Designing an antibody Fv against a WYL domain protein

A face made largely of β-strands, with acidic and basic side chains scattered among serines, threonines and a few hydrophobic residues, poses an awkward chemical problem. A binder has to cover the nonpolar patches while leaving every nearby charge either a partner or access to water. Our target, a WYL domain-containing protein from Streptomyces, presents such a face, bordered by loops and a helix.

Target sequence: MSVTVRLPENGLALARRILGTRIHDVSDAVNGSCTVVVRYPDIESVRQLLQFGDHIEVLTPETARKRISQLARDLVERHSTPAS

Starting Fv: VH: QVQLTESGPGLVAPSQSLSITCTVSGFELSQHYVHWVRQPPGKGLEWLVVIDTDSEPTYNSALKSRLSISKDNSKSQVFLKMNSLQTDDTAMYYCARGLVMQYWGQGTTLTVSS VL: DIELTQSPATLSVTPGDSVSLSCRASQSIYRALHWYQQKSHESPRLLIKYVNILESGIPSRFSGSGSGTDFTLSINSVETEDFGMYFCQQQKGDTATFGGGTKLEIK

The two are predicted to dock like this:
Amino acid sequence: MSVTVRLPENGLALARRILGTRIHDVSDAVNGSCTVVVRYPDIESVRQLLQFGDHIEVLTPETARKRISQLARDLVERHSTPAS
Amino acid sequence: QVQLTESGPGLVAPSQSLSITCTVSGFELSQHYVHWVRQPPGKGLEWLVVIDTDSEPTYNSALKSRLSISKDNSKSQVFLKMNSLQTDDTAMYYCARGLVMQYWGQGTTLTVSS
Amino acid sequence: DIELTQSPATLSVTPGDSVSLSCRASQSIYRALHWYQQKSHESPRLLIKYVNILESGIPSRFSGSGSGTDFTLSINSVETEDFGMYFCQQQKGDTATFGGGTKLEIK
């Protein structure tokens, strides 16, 4: 599946190191941000994008954007209570 | 600078086949999608096909039986073939780079006429 | 298959007017919609991607809005260089579909 993300231009070098051959297209930057097409085999693989913290935004598809949101909410829930 | 240039036969008789080439420069063809899009005179744009970075094609379903795309990354060339040409295949044929088509060639005119 | 319906087919305006061009999808495409300009005897030019992201070098008088099925390209204070054809394009995976276009012409 092709996932389009928006990330800061100054983060593109790191994105290339992390995402590697999954990057299938990179746009020119506009106002310091660029769009990047990332190829994943399935919806769960998009969790790799969590490595970018709040420096990445999934633009399309909607299913991937929702999946990232759900994973983030799950992490907040998990880490809102003391470790046993 | 990114450049795409289409080349083709110009004039072809009905029932024959089209072969057109997109020659690219300023980027590695192995790292970008390339589309073919056509435009009949005075009409809108019709998407034909894309070839991805793994050389896997996706065709317009209405035209799939007549289309074939391939590429040679080392020659920076993308090849389009279309069979069983009819007069309504007369159009300007463009190649374009990117999943979202950011860069376009100038196009090559195909006329299908007896 | 997803169909895109652009309206109006022709829009006649005077330079300085502000205008809106409509693109309607036959089913939800979320935000996978892009806009192109084509001037006479030129190749298409990408203006806006993913509804509202302007391409490099596109004047700020162009903007996009919408989601789901209804999308709008807006031009504030039309300039003489803006006359030409405008096409919307939907993206589904690797496939594309273009709308029929809107001709923006001088009144």
């Amino acid at each position: 599946m092709s996932v389009t993300v928006r990330l800061p231009e100054n983060g593109l070098a790191l994105a290339r190191r992390i995402l590697g051959t999954r990057i299938h297209d990179v746009s020119d930057a506009v106002n310091g941000s660029c769009t990047v097409v990332v190829r994943y085999p399935d919806i769960e693989s998009v969790r790799q994008l969590l490595q970018f913290g709040d420096h990445i935004e999934v633009l399309t598809p909607e299913t991937a954007r929702k999946r990232i949101s759900q994973l983030a909410r799950d992490l907040v829930e998990r880490h809102s209570t003391p470790a046993s | 600078q990114v450049q795409l240039t289409e080349s083709g036969p110009g004039l072809v008789a009905p029932s024959q086949s089209l072969s057109i080439t997109c020659t690219v420069s300023g980027f590695e063809l192995s790292q970008h999608y390339v589309h073919w899009v056509r435009q009949p005179p005075g009409k809108g744009l019709e998407w034909l096909v894309v070839i991805d970075t793994d050389s896997e094609p996706t065709y317009n379903s209405a035209l799939k039986s007549r289309l074939s795309i391939s590429k040679d990354n080392s020659k920076s060339q993308v090849f389009l073939k279309m069979n069983s040409l009819q007069t309504d295949d007369t159009a300007m044929y463009y190649c374009a780079r990117g999943l979202v088509m950011q860069y376009w060639g100038q196009g090559t005119t195909l006329t299908v006429s007896s | 298959d997803i169909e895109l319906t652009q309206s109006p087919a022709t829009l006649s305006v005077t330079p300085g007017d502000s205008v809106s061009l409509s693109c309607r999808a036959s089913q939800s495409i979320y935000r996978a919609l892009h806009w192109y300009q084509q001037k006479s005897h030129e190749s298409p030019r990408l203006l806006i991607k993913y509804v509202n992201i302007l391409e490099s070098g596109i004047p700020s008088r162009f903007s996009g809005s919408g989601s789901g099925t209804d999308f709008t390209l807006s031009i504030n204070s039309v300039e003489t260089e803006d006359f030409g054809m405008y096409f919307c394009q939907q993206q589904k995976g690797d496939t594309a579909t273009f709308g029929g276009g809107t001709k923006l012409e001088i009144k």

Residues are numbered sequentially along each chain, without an antibody numbering scheme. Binder residues are marked heavy or light, and all others belong to the target. Every structure and binding outcome here is computed, and none has been tested by experiment. Each mutant is made from the running best, initially the starting Fv, and compared with it.

1. The first mutant is heavy Y33R + light I53G. Heavy Y33, in CDR-H1, hydrogen-bonds to S2, and light I53, in CDR-L2, packs against R6 and L59. For this binder, the pair is predicted to hinder binding severely, and no reliable pose emerges. Arginine may be unwelcome near the target's R39, and glycine leaves no side chain to cover L59, but either substitution could be responsible.

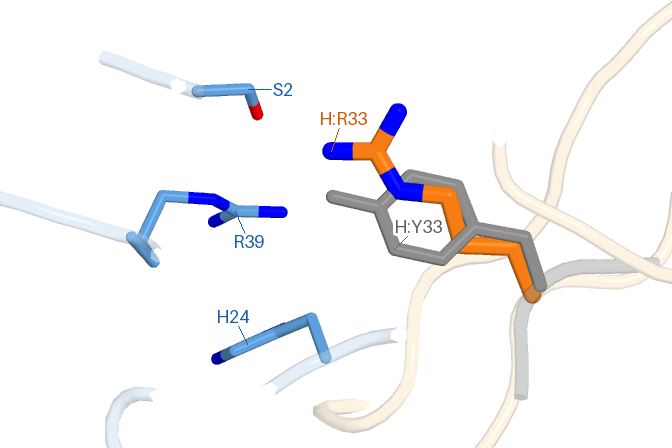
Heavy Y33R laid onto the earlier design's pose near S2, H24 and R39, with the old side chain gray, the new one orange and target residues blue. The close-ups each come from a single predicted structure, whose polar contacts are dashed; the text follows the consensus of the predictions, so the two can differ.

2. Heavy H32I + heavy Y103L replaces two hydrogen-bonding residues: heavy H32 in CDR-H1 bonds to D25, and heavy Y103 in CDR-H3 to D28. For this variant, we'd expect binding to be much weaker than the running best's. Its placement on the target is uncertain. Neither aliphatic side chain can donate a hydrogen bond, so two carboxylates plausibly lose partners at once.

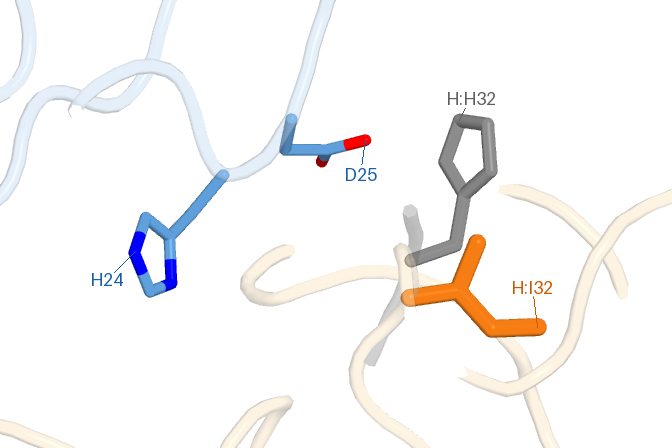
Heavy H32I beside the target's H24 and D25.

3. In heavy R97Y + light R31Y, two arginines become tyrosines. Heavy R97 in CDR-H3 only grazes V26, while light R31 in CDR-L1 packs on L59 and lies near the like charges of R6 and R65. Relative to the running best, the pair is likely very detrimental to binding, and it yields no dependable pose. Any relief of repulsion appears to be outweighed, perhaps by a poorer fit at L59 or a disturbance at the base of CDR-H3.

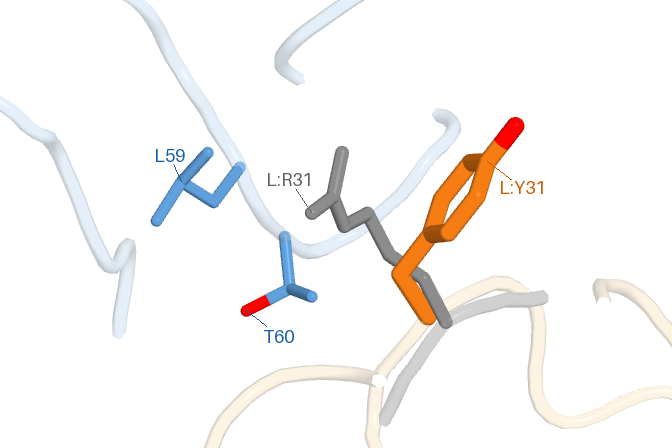
Light R31Y laid onto the earlier design's pose, with the target's L59 and T60.

4. Light R31S + light D94N shortens the arginine that lies on L59 and neutralizes a CDR-L3 aspartate that just brushes S2. Versus the running best, this mutant is predicted to bind far worse, with no convincing docked arrangement. Serine cannot reproduce arginine's long aliphatic stem, so lost packing is a reasonable suspect, although the lost negative charge may also matter.

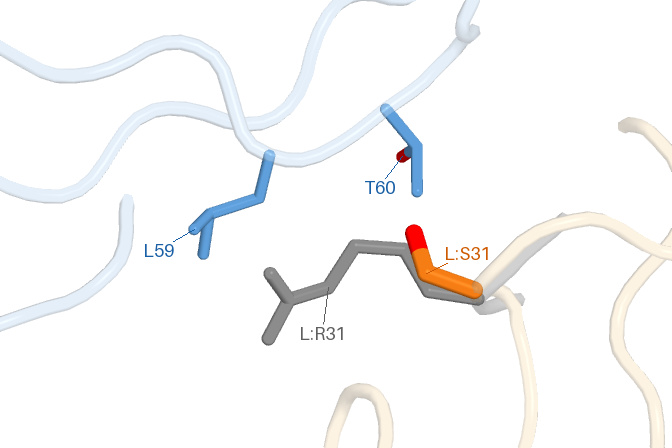
Light R31S with the target's L59 and T60.

5. Next comes heavy D52K + light I53L. Heavy D52 in CDR-H2 forms a salt bridge with R39, and light I53 packs against R6 and L59. Basically, the pair pushes predicted binding upward, and it becomes the running best. The contacts do not readily explain this: heavy K52 now sets a positive charge near R39, and light L53 touches R6 and L59 only lightly. Light R31 is no longer close to R6, which may ease repulsion, but neither substitution can be credited alone.

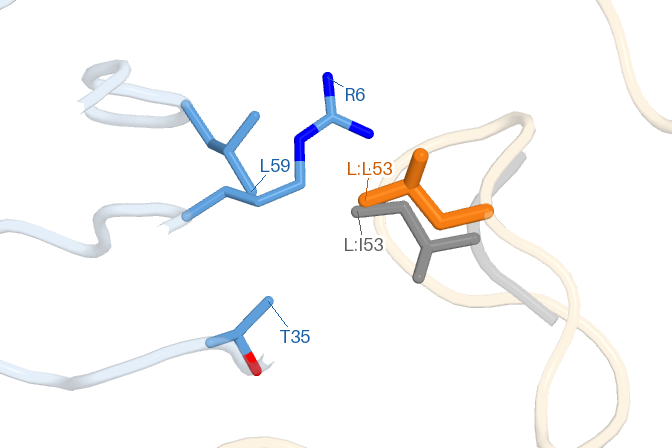
Light I53L among the target's R6, T35 and L59.

6. Consider heavy T53A + light D94S. Heavy T53 in CDR-H2 both hydrogen-bonds to H24 and packs against it, and light D94 has its glancing contact with S2. For this binder, the pair hinders modelled binding. Heavy A53 still packs on H24, without the hydrogen bond, and light S94 makes no lasting contact. The cost could come from less bulk against the histidine or from removing the aspartate.

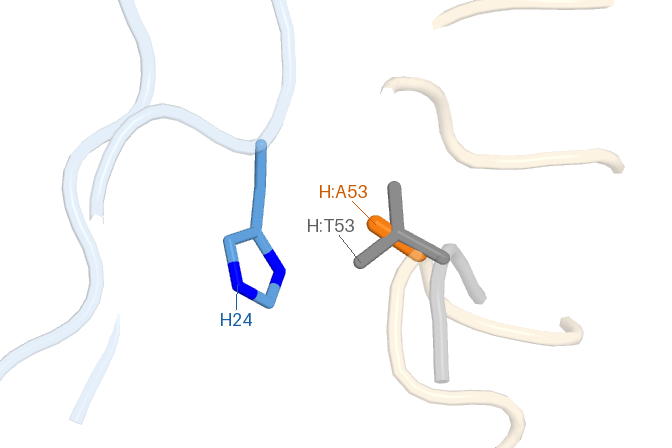
Heavy T53A against the target's H24.

7. Light Y30M is a single substitution in CDR-L1, where the tyrosine packs against E62 on the target's helix. For this variant, we'd expect far weaker binding than the running best's. The Fv no longer finds a credible pose. Methionine is sizeable and hydrophobic, but it is flexible and has neither ring nor hydroxyl, which suggests that greasy bulk is insufficient here.

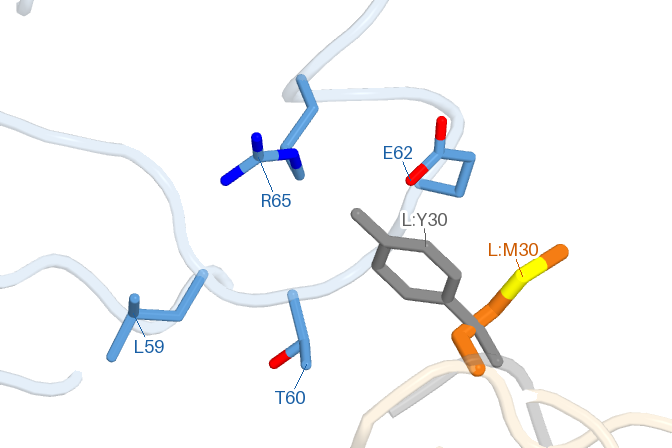
Light Y30M with the target's L59, T60, E62 and R65.

8. Light Y30V replaces the same tyrosine, still lying against E62, with a compact branched residue. Relative to the running best, it is likely to be strongly detrimental to binding. Again the pose is unresolved. With both a long and a short aliphatic side chain faring badly, the helix edge seems to favor tyrosine's broad ring, its polar tip, or both.

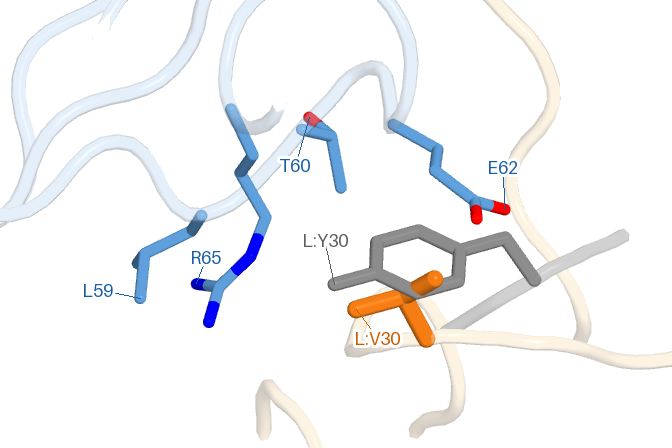
Light Y30V with the target's L59, T60, E62 and R65.

9. In heavy H32K + light E55I, the histidine being replaced hydrogen-bonds to D25, and the CDR-L2 glutamate makes marginal contact with V30. Versus the running best, this mutant binds worse in the prediction. Heavy K32 does form a salt bridge with D25, while light I55 has no persistent target contact. An exposed ion pair may barely repay the cost of desolvating and ordering a lysine, though the light substitution could equally explain the decline.

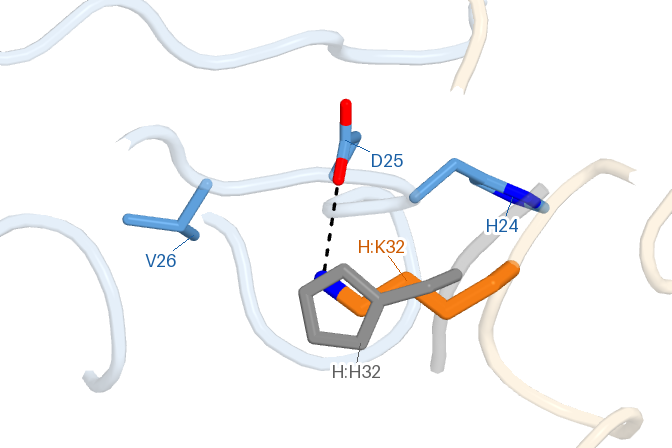
Heavy H32K near the target's H24, D25 and V26.

10. Heavy L99Y alters CDR-H3, where the leucine packs on V37 and its backbone hydrogen-bonds to D25. Basically, the substitution pushes computed binding upward, and we carry it forward. The tyrosine packs across S2, D25 and V37, although the backbone hydrogen bond is lost. Elsewhere, heavy Y33 gains a hydrogen bond to H24, and light D94 gains a salt bridge with R39. The larger ring probably covers the strand surface more fully and settles its neighbors into better positions.

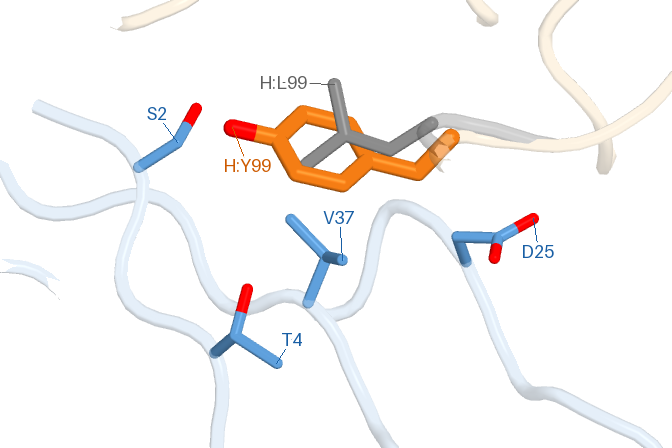
Heavy L99Y with the target's S2, T4, D25 and V37.

11. Heavy K52I + light A32L makes two positions more hydrophobic. Heavy K52 sits near the like charge of R39, and light A32 in CDR-L1 scarcely reaches T60. For this binder, the pair is expected to hinder binding greatly, and no trustworthy pose results. Isoleucine may suit the polar surroundings of R39 poorly, or leucine may crowd a space that fits alanine. Removing an apparent repulsion does not guarantee a gain.

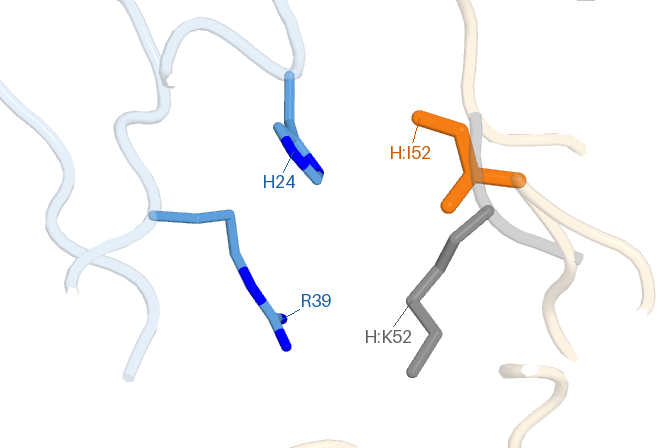
Heavy K52I laid onto the earlier design's pose, with the target's H24 and R39.

12. Heavy H32K + light R31Y combines two substitutions seen before. In the present running best, heavy H32 only skims D25, and light R31 packs on L59. For this variant, we'd expect binding to fall far below the running best's. Heavy K32 again makes its salt bridge with D25, and light Y31 still packs on L59. Light Y50 gains packing on T35 as light K49 loses it. These modest shifts do not account for so large a drop.

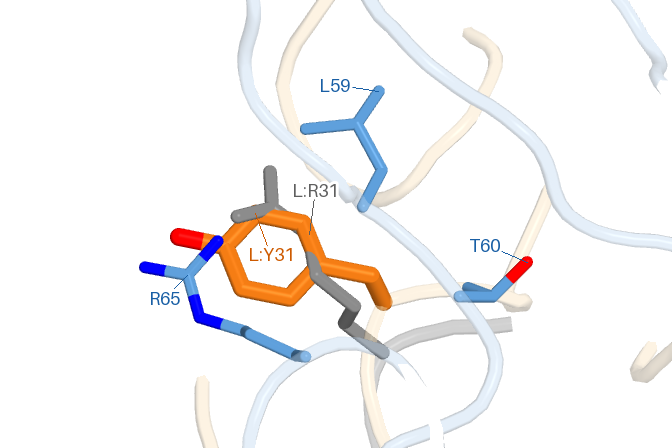
Light R31Y with the target's L59, T60 and R65.

13. Now take light Y30A + light D94S. Light Y30 here packs on E62 and R65 and hydrogen-bonds to R65, while light D94 is salt-bridged to R39. Relative to the running best, the pair is likely highly detrimental to binding. No secure pose remains, presumably because the mutant gives up holds on both the helix and the strands. This agrees with the other light Y30 replacements, though it does not isolate either loss.

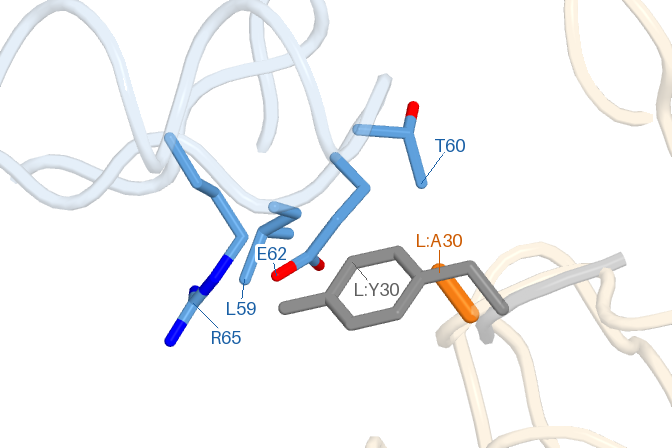
Light Y30A with the target's L59, T60, E62 and R65.

14. Light R31S now appears alone, shortening the side chain that packs on L59. Versus the running best, it is predicted to bind much worse, and the complex cannot be modelled with confidence. This time the effect belongs to one position. The arginine probably supplies reach and packing that serine cannot, and its mutants with tyrosine, though never isolated, give no sign that a ring would serve instead.

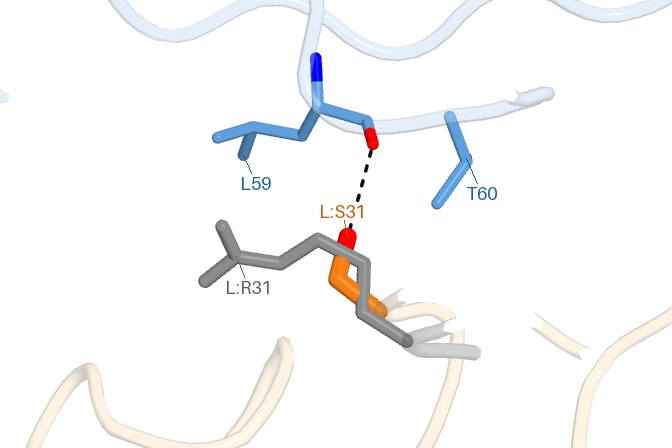
Light R31S beside the target's L59 and T60.

15. Light L53Q changes a leucine that makes only faint contact with R6, T35 and L59. Basically, the substitution pushes predicted binding sharply downward. Glutamine touches the same residues just as faintly. Heavy Y99 gains packing on T4 and a backbone hydrogen bond to D25, while light K49 loses its packing on T35. The contacts explain little of the drop, though a polar amide may be a poor neighbor for L59.

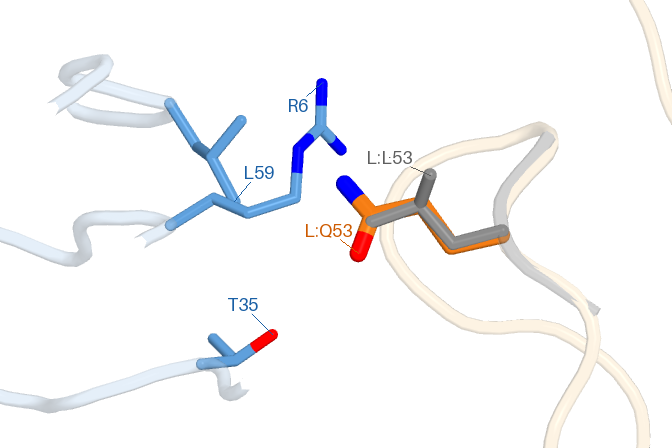
Light L53Q among the target's R6, T35 and L59.

16. In heavy T53V + light S56G, the threonine being replaced hydrogen-bonds to and packs on H24, and the CDR-L2 serine grazes V30. For this binder, the pair is predicted to help binding, and it becomes the running best. Heavy V53 keeps the packing without the hydrogen bond, light G56 still grazes V30, and light Y30 stops packing on R65. Valine preserves threonine's branched shape, as alanine does not, so shape may matter more than the hydroxyl. The glycine's share is unknown.

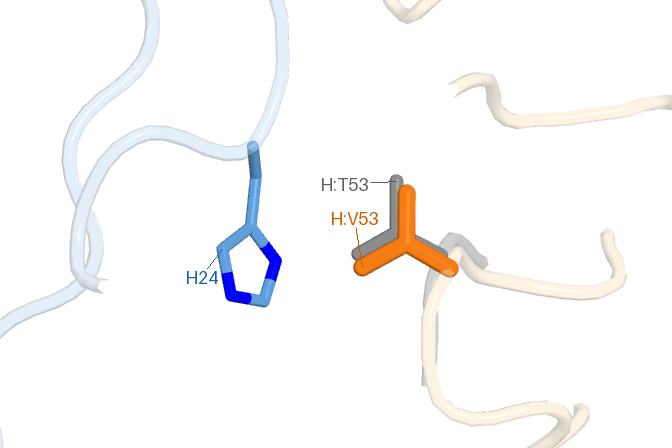
Heavy T53V against the target's H24.

The best design overall carries heavy D52K + heavy T53V + heavy L99Y + light I53L + light S56G. Its interface is modelled with confidence, and it is predicted to bind far better than the starting Fv.

Final Fv: VH: QVQLTESGPGLVAPSQSLSITCTVSGFELSQHYVHWVRQPPGKGLEWLVVIKVDSEPTYNSALKSRLSISKDNSKSQVFLKMNSLQTDDTAMYYCARGYVMQYWGQGTTLTVSS VL: DIELTQSPATLSVTPGDSVSLSCRASQSIYRALHWYQQKSHESPRLLIKYVNLLEGGIPSRFSGSGSGTDFTLSINSVETEDFGMYFCQQQKGDTATFGGGTKLEIK

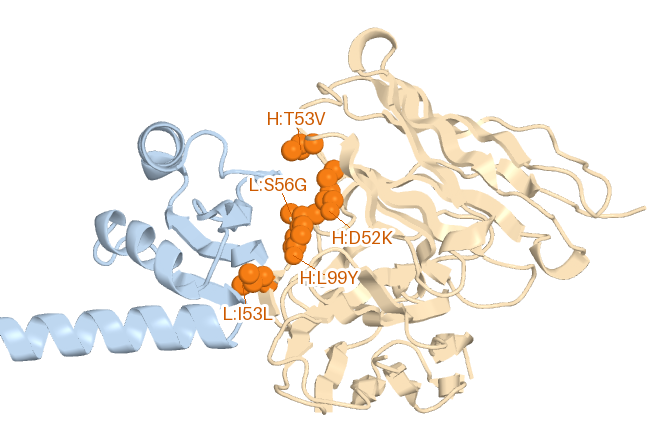
The whole final complex, with the target pale blue, the binder pale orange and side chains that differ from the start shown as orange spheres.

What does this target want from a binder? The predictions favor broad side chains laid across its strands and helix edge. The clearest evidence comes from single substitutions, which support tyrosine at heavy 99 over S2, D25 and V37, tyrosine at light 30 against T60, P61 and E62, the long arginine at light 31 over L59 and T60, and leucine over glutamine at light 53.

Polar partners surround that packing in the final model. Heavy Y33 hydrogen-bonds to H24, with the branched heavy V53 packed alongside. Heavy Q102 and heavy Y103 bond to D28, and light D94 pairs with R39. Light K49 bonds to T35, and light Y50 bonds to T4 while covering L59 and T60. These roles are less certain, because the residues were changed only in pairs or not at all.

The predictions argue against aliphatic replacements for light Y30, a short side chain at light 31 and a polar amide at light 53, and more tentatively against stripping hydrogen-bond donors from the aspartates D25 and D28. They also discourage designing by charge alone: both mutants that add a salt bridge to D25 lose ground, while the best design keeps heavy K52 beside R39.